# Swapping side chains on a nanobody against a Pseudovibrio helix-turn-helix protein

A glutamate juts from one helix of the target, a helix-turn-helix domain protein from Pseudovibrio. Around it gather an arginine, a phenylalanine and a tyrosine from our binder, a 125-residue nanobody. All structures here are computed, so read every binding effect as a prediction rather than a measurement.

The target: MEDNVPTPELEPEQTQPRAILDGWMTRAELAKELGVCVDTLGRWQTMRIGPPCVRTGRRVFYRRASVIEWLKQKEIRENRISNL

The starting nanobody: QVQLVESGGGLVQAGGSLRLSCAASGRTRFTLVMGWFRQAPGKEREFVAAINRRSGSTYYADSVKGRFTISRDNAKNTVYLQMNSLKPEDTAVYYCAAGYILGSYVRGESDYDYWGQGTQVTVSS

Predicted complex (target, then binder):
């Protein structure tokens, strides 16, 4: 089955409210991109090993640039372990 | 470090098909997106297609939509570009690229950190 381009989260529908800040992702959106469950991101946040996030009220958001940096740093850390 | 090696390029007549492969090696776990760009003589490099290897989401340039299909084999760390109904306008050097990319912002070549050497595709009329 071919995967199609998802609708960009930053483009509003004609009637939908704009709930997502530019350059930010919800937990569900990030979970999809990383190929993990939403609960996995919650556990990572509790264990303080996940990507940086911001709580606004009861919702959690991830800044896209910060998650990208987190991915790069996680790769560097794993490369060091492998070389030991 | 991620190394990317393209293969499958060559000469084909218009209307024909080719399948490009891009094998990734090294530390590939966090470069979520792999894609293809192409550069024809005298033109700037342009986006062709990309796939998020974790989510499976795919993205295509309008000029190739419906004719090209990008796919993945994660066990082999390989991404494929099936090119059907080829036209002389598809003649270019095709480059594989990988990057730390989230969402649909896959078209900017500056967001890709690793690049292959390129493989020539020539479509004769």
């Amino acid at each position: 089955m071919e995967d199609n381009v998802p609708t960009p989260e930053l483009e509003p529908e004609q009637t939908q409210p704009r709930a997502i800040l530019d350059g930010w992702m919800t937990r569900a959106e990030l979970a999809k991109e990383l190929g993990v469950c939403v609960d996995t991101l919650g556990r990572w946040q509790t264990m303080r090993i996940g990507p940086p996030c911001v709580r606004t009220g009861r919702r959690v958001f991830y800044r896209r640039a910060s998650v990208i940096e987190w991915l790069k740093q996680k790769e560097i850390r794993e490369n060091r372990i492998s070389n030991l | 470090q991620v190394q990317l090696v393209e293969s499958g390029g060559g000469l084909v007549q218009a209307g024909g098909s080719l399948r490009l492969s891009c094998a990734a090696s090294g530390r590939t776990r966090f470069t979520l997106v792999m894609g293809w760009f192409r550069q024809a003589p005298g033109k700037e490099r342009e986006f062709v297609a990309a796939i998020n290897r974790r989510s499976g989401s795919t993205y295509y340039a309008d000029s190739v939509k419906g004719r090209f299909t990008i796919s993945r084999d994660n066990a082999k760390n390989t991404v494929y570009l099936q090119m059907n109904s080829l036209k002389p306008e598809d003649t270019a050097v095709y480059y594989c690229a990988a990057g730390y990319i989230l969402g649909s912002y896959v078209r900017g070549e500056s967001d890709y950190d690793y690049w292959g050497q390129g493989t020539q595709v020539t479509v004769s009329s």

Numbered sequentially along each chain, that glutamate is the target's E75. Each mutant is compared with the reference, the best design so far, beginning with the starting nanobody.

## L32->I

The binder's L32, in CDR1, rests against target L71. How does isoleucine affect binding? Negligibly, the prediction says. It reaches the same leucine, so either branched shape seems to fit. The reference stays.

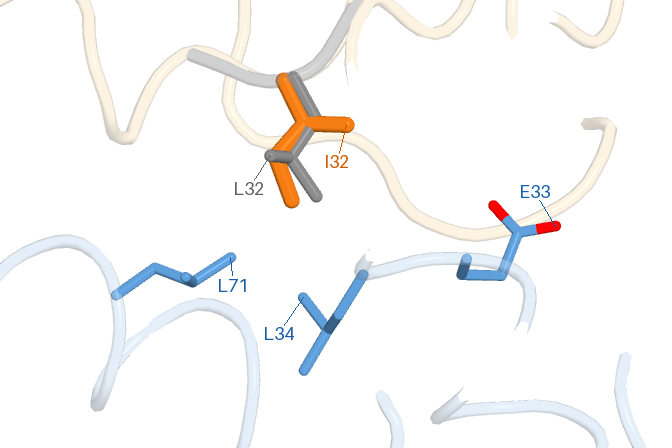
L32->I near target E33, L34 and L71, with the old side chain gray, the new one orange and target residues blue. These views use one predicted model apiece and draw its polar contacts as dashes; the text goes by what most predictions agree on, which may be fewer bonds.

## N52->S + Y59->I

In the binder's CDR2, N52 hydrogen-bonds to the backbone and side chain of target E33, which Y59 only grazes. Keep this mutant or drop it? Drop it; predicted binding suffers badly, and no reliable pose emerges. Serine may be too short to replace asparagine's bonds, though either swap could be responsible.

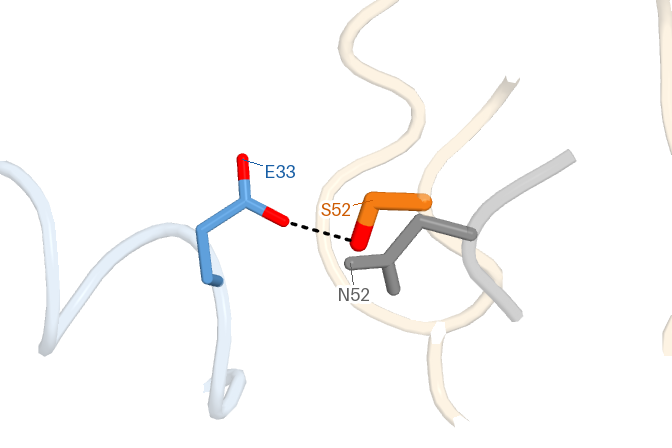
N52->S beside target E33.

## D113->E

The binder's D113, in CDR3, just brushes target K72. Could glutamate weaken the interaction? Unlikely; it is expected to stay similar. The longer acid forms a salt bridge with K72 and the pose shifts. Binder L102 gains a backbone hydrogen bond to target R64, while binder R27 loses its bond to target N79. These changes may cancel, and the swap is left behind.

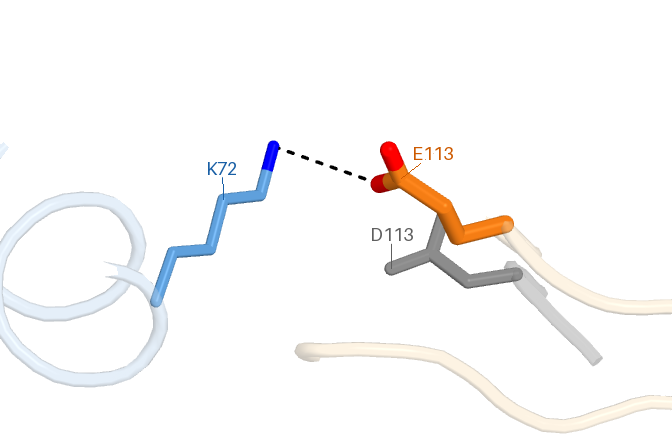
D113->E beside target K72.

## T58->K

The binder's T58, in CDR2, has no lasting contact with the target. True or false: the lysine mutant and the reference bind about equally? True, as modelled. Lysine finds no steady partner either, and the reference stands.

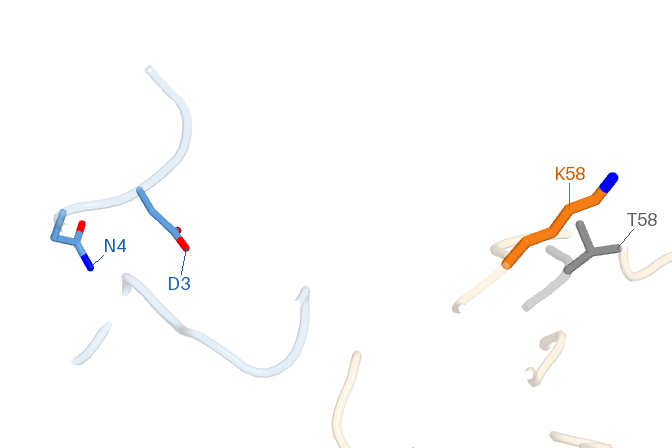
T58->K with target D3 and N4.

## R27->Q

In CDR1, the binder's R27 lies against target E75 and N79 and hydrogen-bonds to N79 and S82. What does glutamine do to the complex's predicted strength? Nothing notable. It retains only the E75 contact, and binder R54 loses its bond to the backbone of target L34. Arginine stays, though its hydrogen bonds look dispensable here.

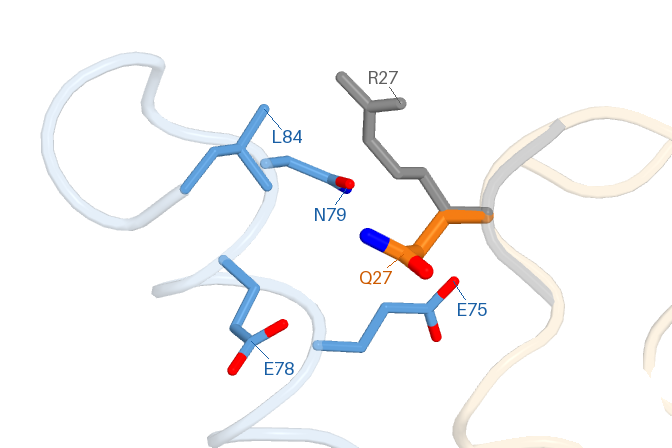
R27->Q near target E75, E78, N79 and L84, with the old binder laid onto the new pose.

## T28->I

Next door, the binder's T28 makes no steady target contact. How would you describe the impact of isoleucine? Positive, by prediction, and this mutant becomes the reference.

The backbones of binder I28, R29 and F30 now hydrogen-bond to target E75. Binder R27 gives up its E75 contact and N79 bond and leans on target S82, while binder L102 leaves target L30. Since the new bonds come from the main chain, isoleucine probably helps by shaping the loop around the glutamate.

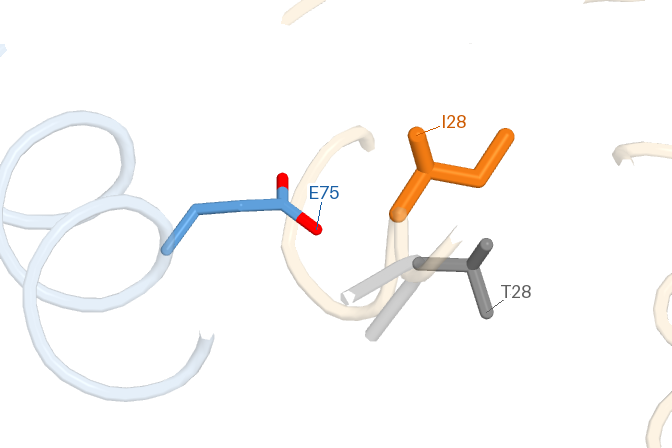
T28->I beside target E75.

## Y100->A

The binder's Y100, in CDR3, lies across target L71, K72 and E75 and hydrogen-bonds to E75. Would you keep the alanine mutant? Drop it; computed binding falls sharply, with no convincing pose. A methyl group presumably replaces neither the ring's broad surface nor its hydroxyl.

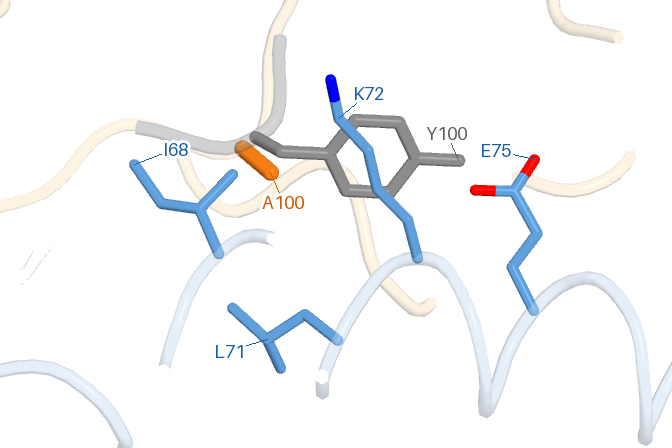
Y100->A among target I68, L71, K72 and E75.

## N52->D + Y59->V

Binder N52 still bonds to target E33, with binder Y59 at the fringe. Could these swaps weaken the interaction? Yes, the predicted loss is large, and no dependable pose remains. Aspartate puts a negative charge beside E33 and, like serine, lacks asparagine's amide donor. That is a plausible cause, but Y59 again changes too.

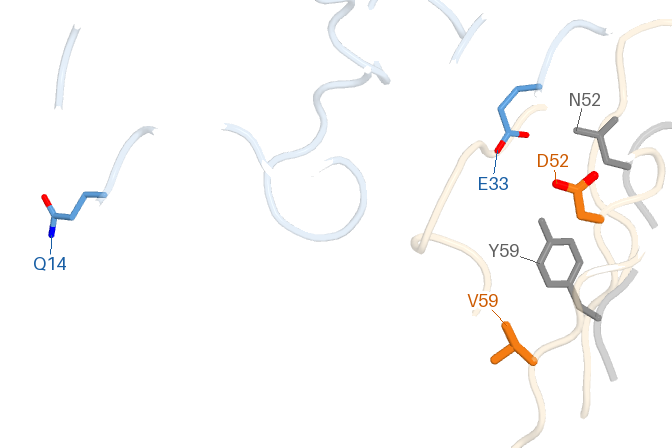
N52->D + Y59->V with target Q14 and E33.

## Y100->Q + R107->N

In the binder's CDR3, Y100 covers the target helix from L71 to E75, while R107 has no regular partner. Is it true that this mutant binds about as well as the reference? False; it is predicted to bind far worse, and cannot be placed with confidence. Given the alanine result, the lost ring is the likelier culprit.

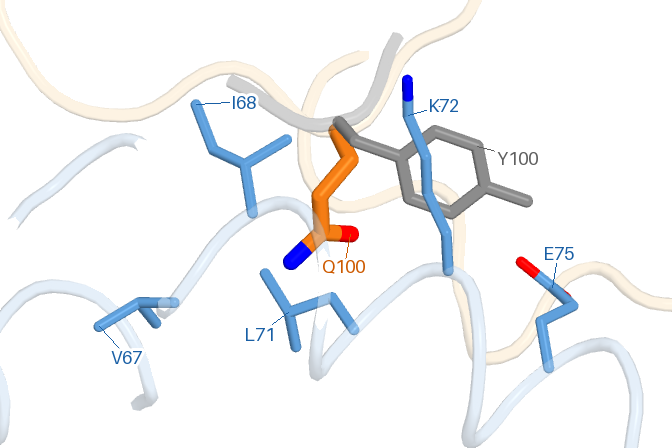
Y100->Q near target V67, I68, L71, K72 and E75, with the mutant laid onto the earlier pose.

## F30->L + R107->Y

The binder's F30, in CDR1, touches target L71, K74, E75 and E78, while binder R107 remains unengaged. What do these swaps do to the complex? They are predicted to strengthen it, and both enter the reference.

The new leucine keeps the backbone bond to E75 and trades target E78 for L84, while binder R27 leaves target S82. Binder Y107 makes no steady contact. A smaller hydrophobic side chain may sit better against the helix, but neither swap can be credited alone.

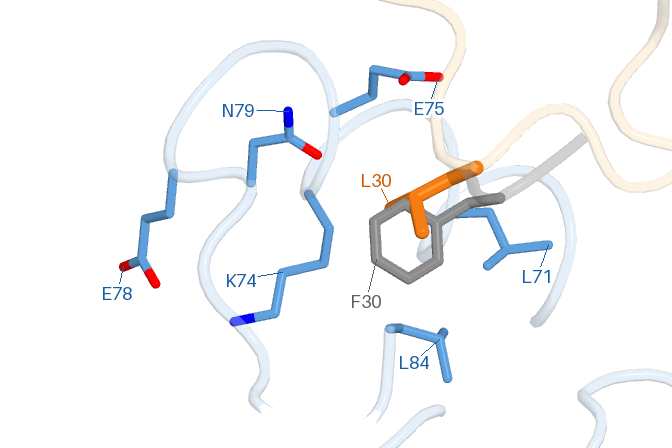
F30->L among target L71, K74, E75, E78, N79 and L84.

## L102->E

The binder's L102, in CDR3, nestles among target M25, E33, R64, V67 and I68. What is glutamate's impact on binding? Strongly negative, as computed, with no trustworthy pose. Burying a charge in this largely greasy pocket, near another acid, probably costs more than R64 could repay.

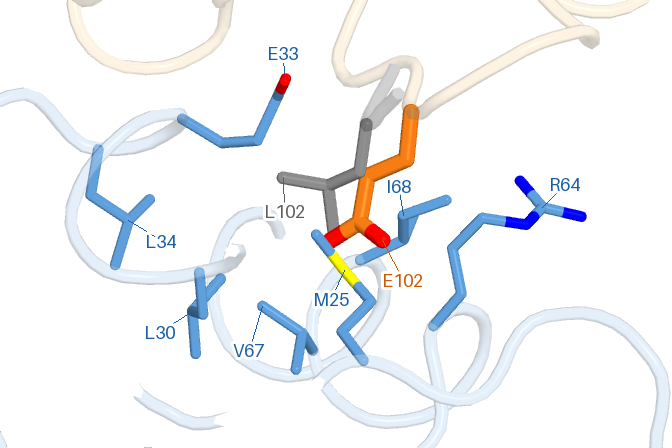
L102->E among target M25, L30, E33, L34, R64, V67 and I68, with the mutant laid onto the earlier pose.

## G26->Y

The binder's G26, in CDR1, has no stable contact with the target. Keep tyrosine or drop it? Keep it; predicted binding improves greatly, making this the reference.

Binder Y26 and R27 both settle against target L84. R27 also hydrogen-bonds to L84's backbone and, through its own backbone, to target N79, while binder L30 slips off target L71. Replacing flexible glycine may steady the loop, which could matter more than the ring's own contact.

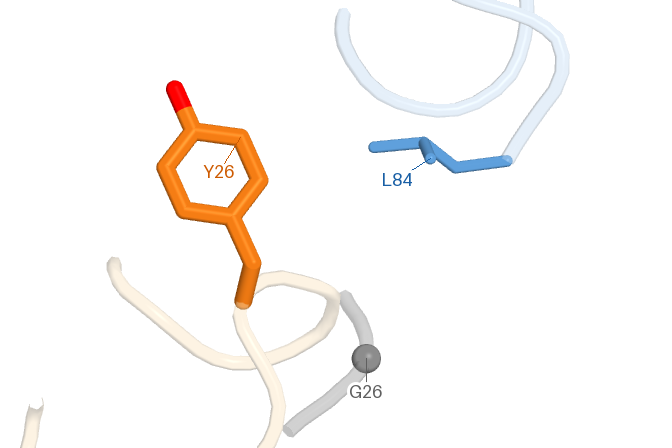
G26->Y beside target L84, with the old binder laid onto the new pose.

## R29->Y

In CDR1, the binder's R29 forms a salt bridge with target E78 and hydrogen-bonds to N79, while its backbone holds E75. Could tyrosine weaken the interaction? Yes, weaker binding is expected. The E75 bond survives, but E78 gets only a hydrogen bond, and binder Y26 and R27 lose target L84. Arginine's charge seems to help anchor the loop.

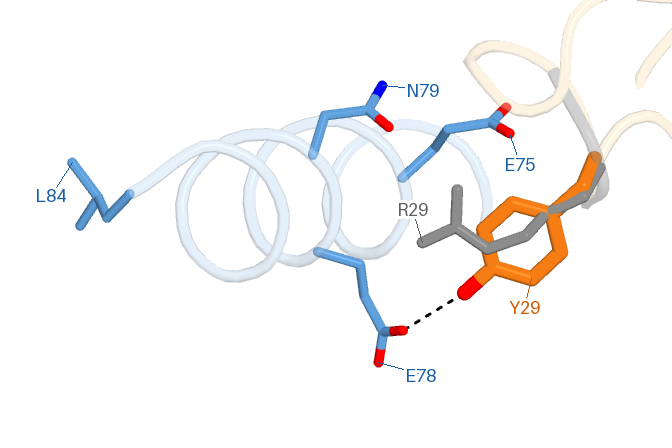
R29->Y near target E75, E78, N79 and L84.

## L30->W + Y100->H

Binder L30 meets target K74 and E75, and binder Y100 spans target L71, K72 and E75. True or false: this mutant and the reference bind about equally? False; the mutant's modelled binding is far worse.

Tryptophan adds contacts with target L71 and E78, and binder T31 gains bonds to E75. But histidine no longer reaches E75, and binder Y26 and R27 lose contacts around target N79 and L84. The shorter ring, a crowded CDR1 or both may outweigh the gains.

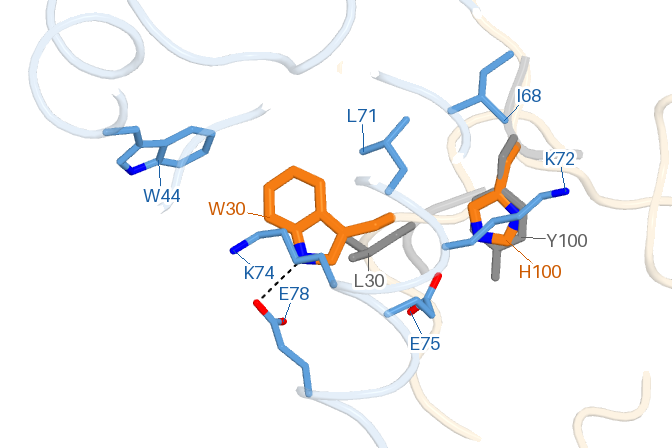
L30->W + Y100->H with target W44, I68, L71, K72, K74, E75 and E78.

## Y105->Q

The binder's Y105, in CDR3, leans on target R64 and hydrogen-bonds to the backbone of target D22. What does glutamine do to the strength of the complex? Nothing notable is predicted. It merely skims R64, which suggests that tyrosine's contacts add little. The reference is unchanged.

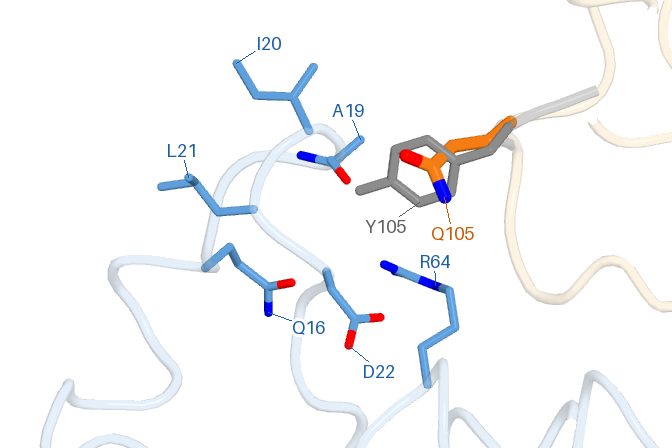
Y105->Q near target Q16, A19, I20, L21, D22 and R64.

## Y26->H

The binder's Y26 rests on target L84. How would you rate histidine's impact? Negligible, as computed, so tyrosine stays. Histidine leaves L84 and only brushes target E75 and N79, hinting that this position acts through loop shape.

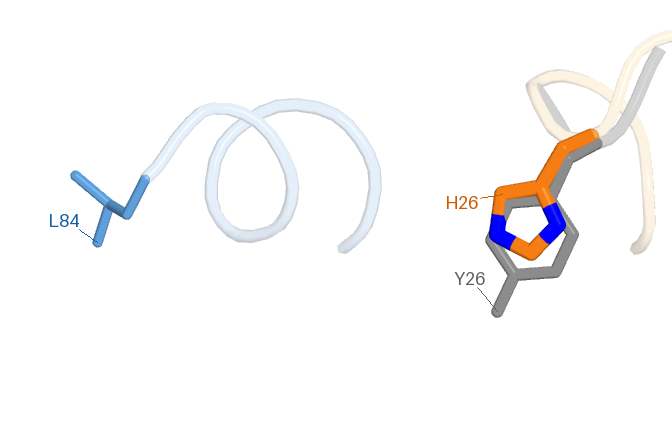
Y26->H beside target L84.

## R54->L + S55->Y

In CDR2, binder R54 touches target L34 and hydrogen-bonds to its backbone, while binder S55 sits against target K32. Is this pair one to keep? Drop it; modelled binding suffers.

Leucine still touches L34 but cannot make arginine's bond, and tyrosine adds a bond to K32's backbone. Binder N52 loses its bond to the backbone of target E33, and binder Y26 and L32 lose target L84 and L71, respectively. Either swap may be nudging the nanobody out of position.

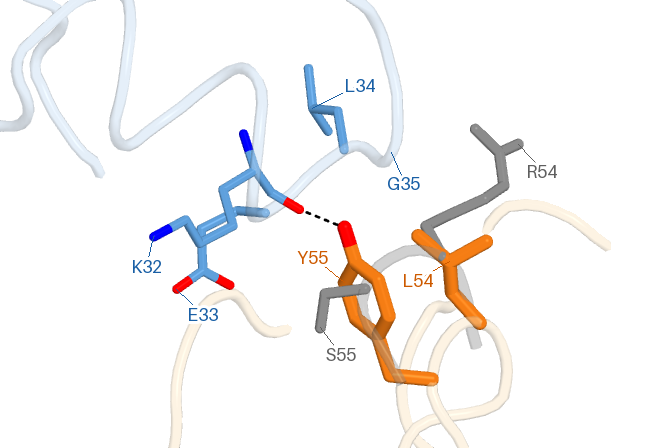
R54->L + S55->Y along target K32, E33, L34 and G35.

## L32->R

The binder's L32 now lies against target L34 and L71. Could arginine weaken the interaction? Yes, that is the prediction. It forms a salt bridge with target E33 and bonds to its backbone, but abandons both leucines. Binder N52 loses its bonds to E33, and binder R54 no longer rests on target L34. Arginine apparently competes for a partner that is already served, at the cost of hydrophobic contact.

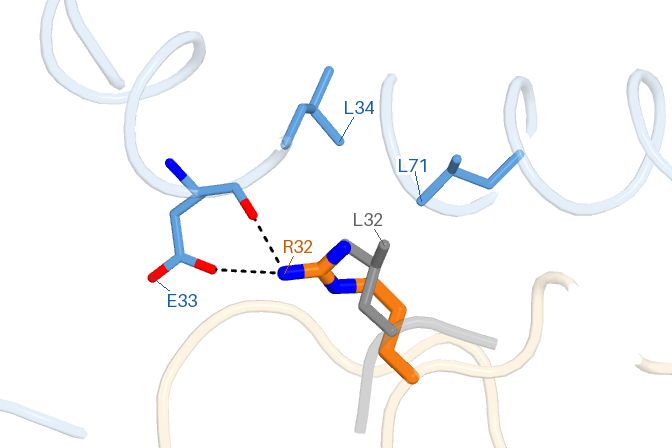
L32->R near target E33, L34 and L71.

## What this target wants

The best design carries G26->Y + T28->I + F30->L + R107->Y. It is predicted to bind far better than the start, with a confidently modelled interface.

Its sequence: QVQLVESGGGLVQAGGSLRLSCAASYRIRLTLVMGWFRQAPGKEREFVAAINRRSGSTYYADSVKGRFTISRDNAKNTVYLQMNSLKPEDTAVYYCAAGYILGSYVYGESDYDYWGQGTQVTVSS

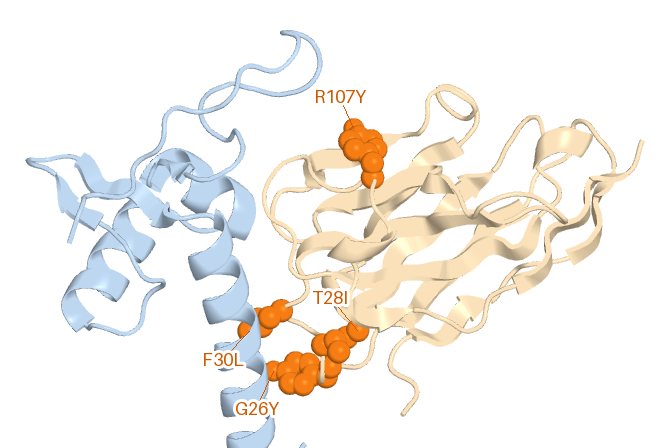
The final complex, with the target pale blue, the binder pale orange and side chains that differ from the start as orange spheres.

The predictions favor a binder that gives the target's glutamates hydrogen-bond donors and covers the hydrophobic surface between them. In CDR3, that means tyrosine at 100, spanning the helix to target E75, and a greasy side chain such as leucine at 102. In CDR2, they favor keeping N52 against target E33 and R54 against target L34, although both are tested only in paired swaps.

CDR1 does best with its backbone turned toward target E75. The predictions favor tyrosine or histidine over glycine at 26, isoleucine at 28, arginine at 29 for target E78, and leucine or isoleucine at 32. Leucine at 30 is supported only together with Y107. Binder positions 27, 58, 105 and 113 tolerate the swaps tried.

Avoid charge at binder positions 32 and 102, smaller side chains at 100, and loss of the positive charge at 29. A new salt bridge is no guarantee of better predicted binding, so check what it displaces.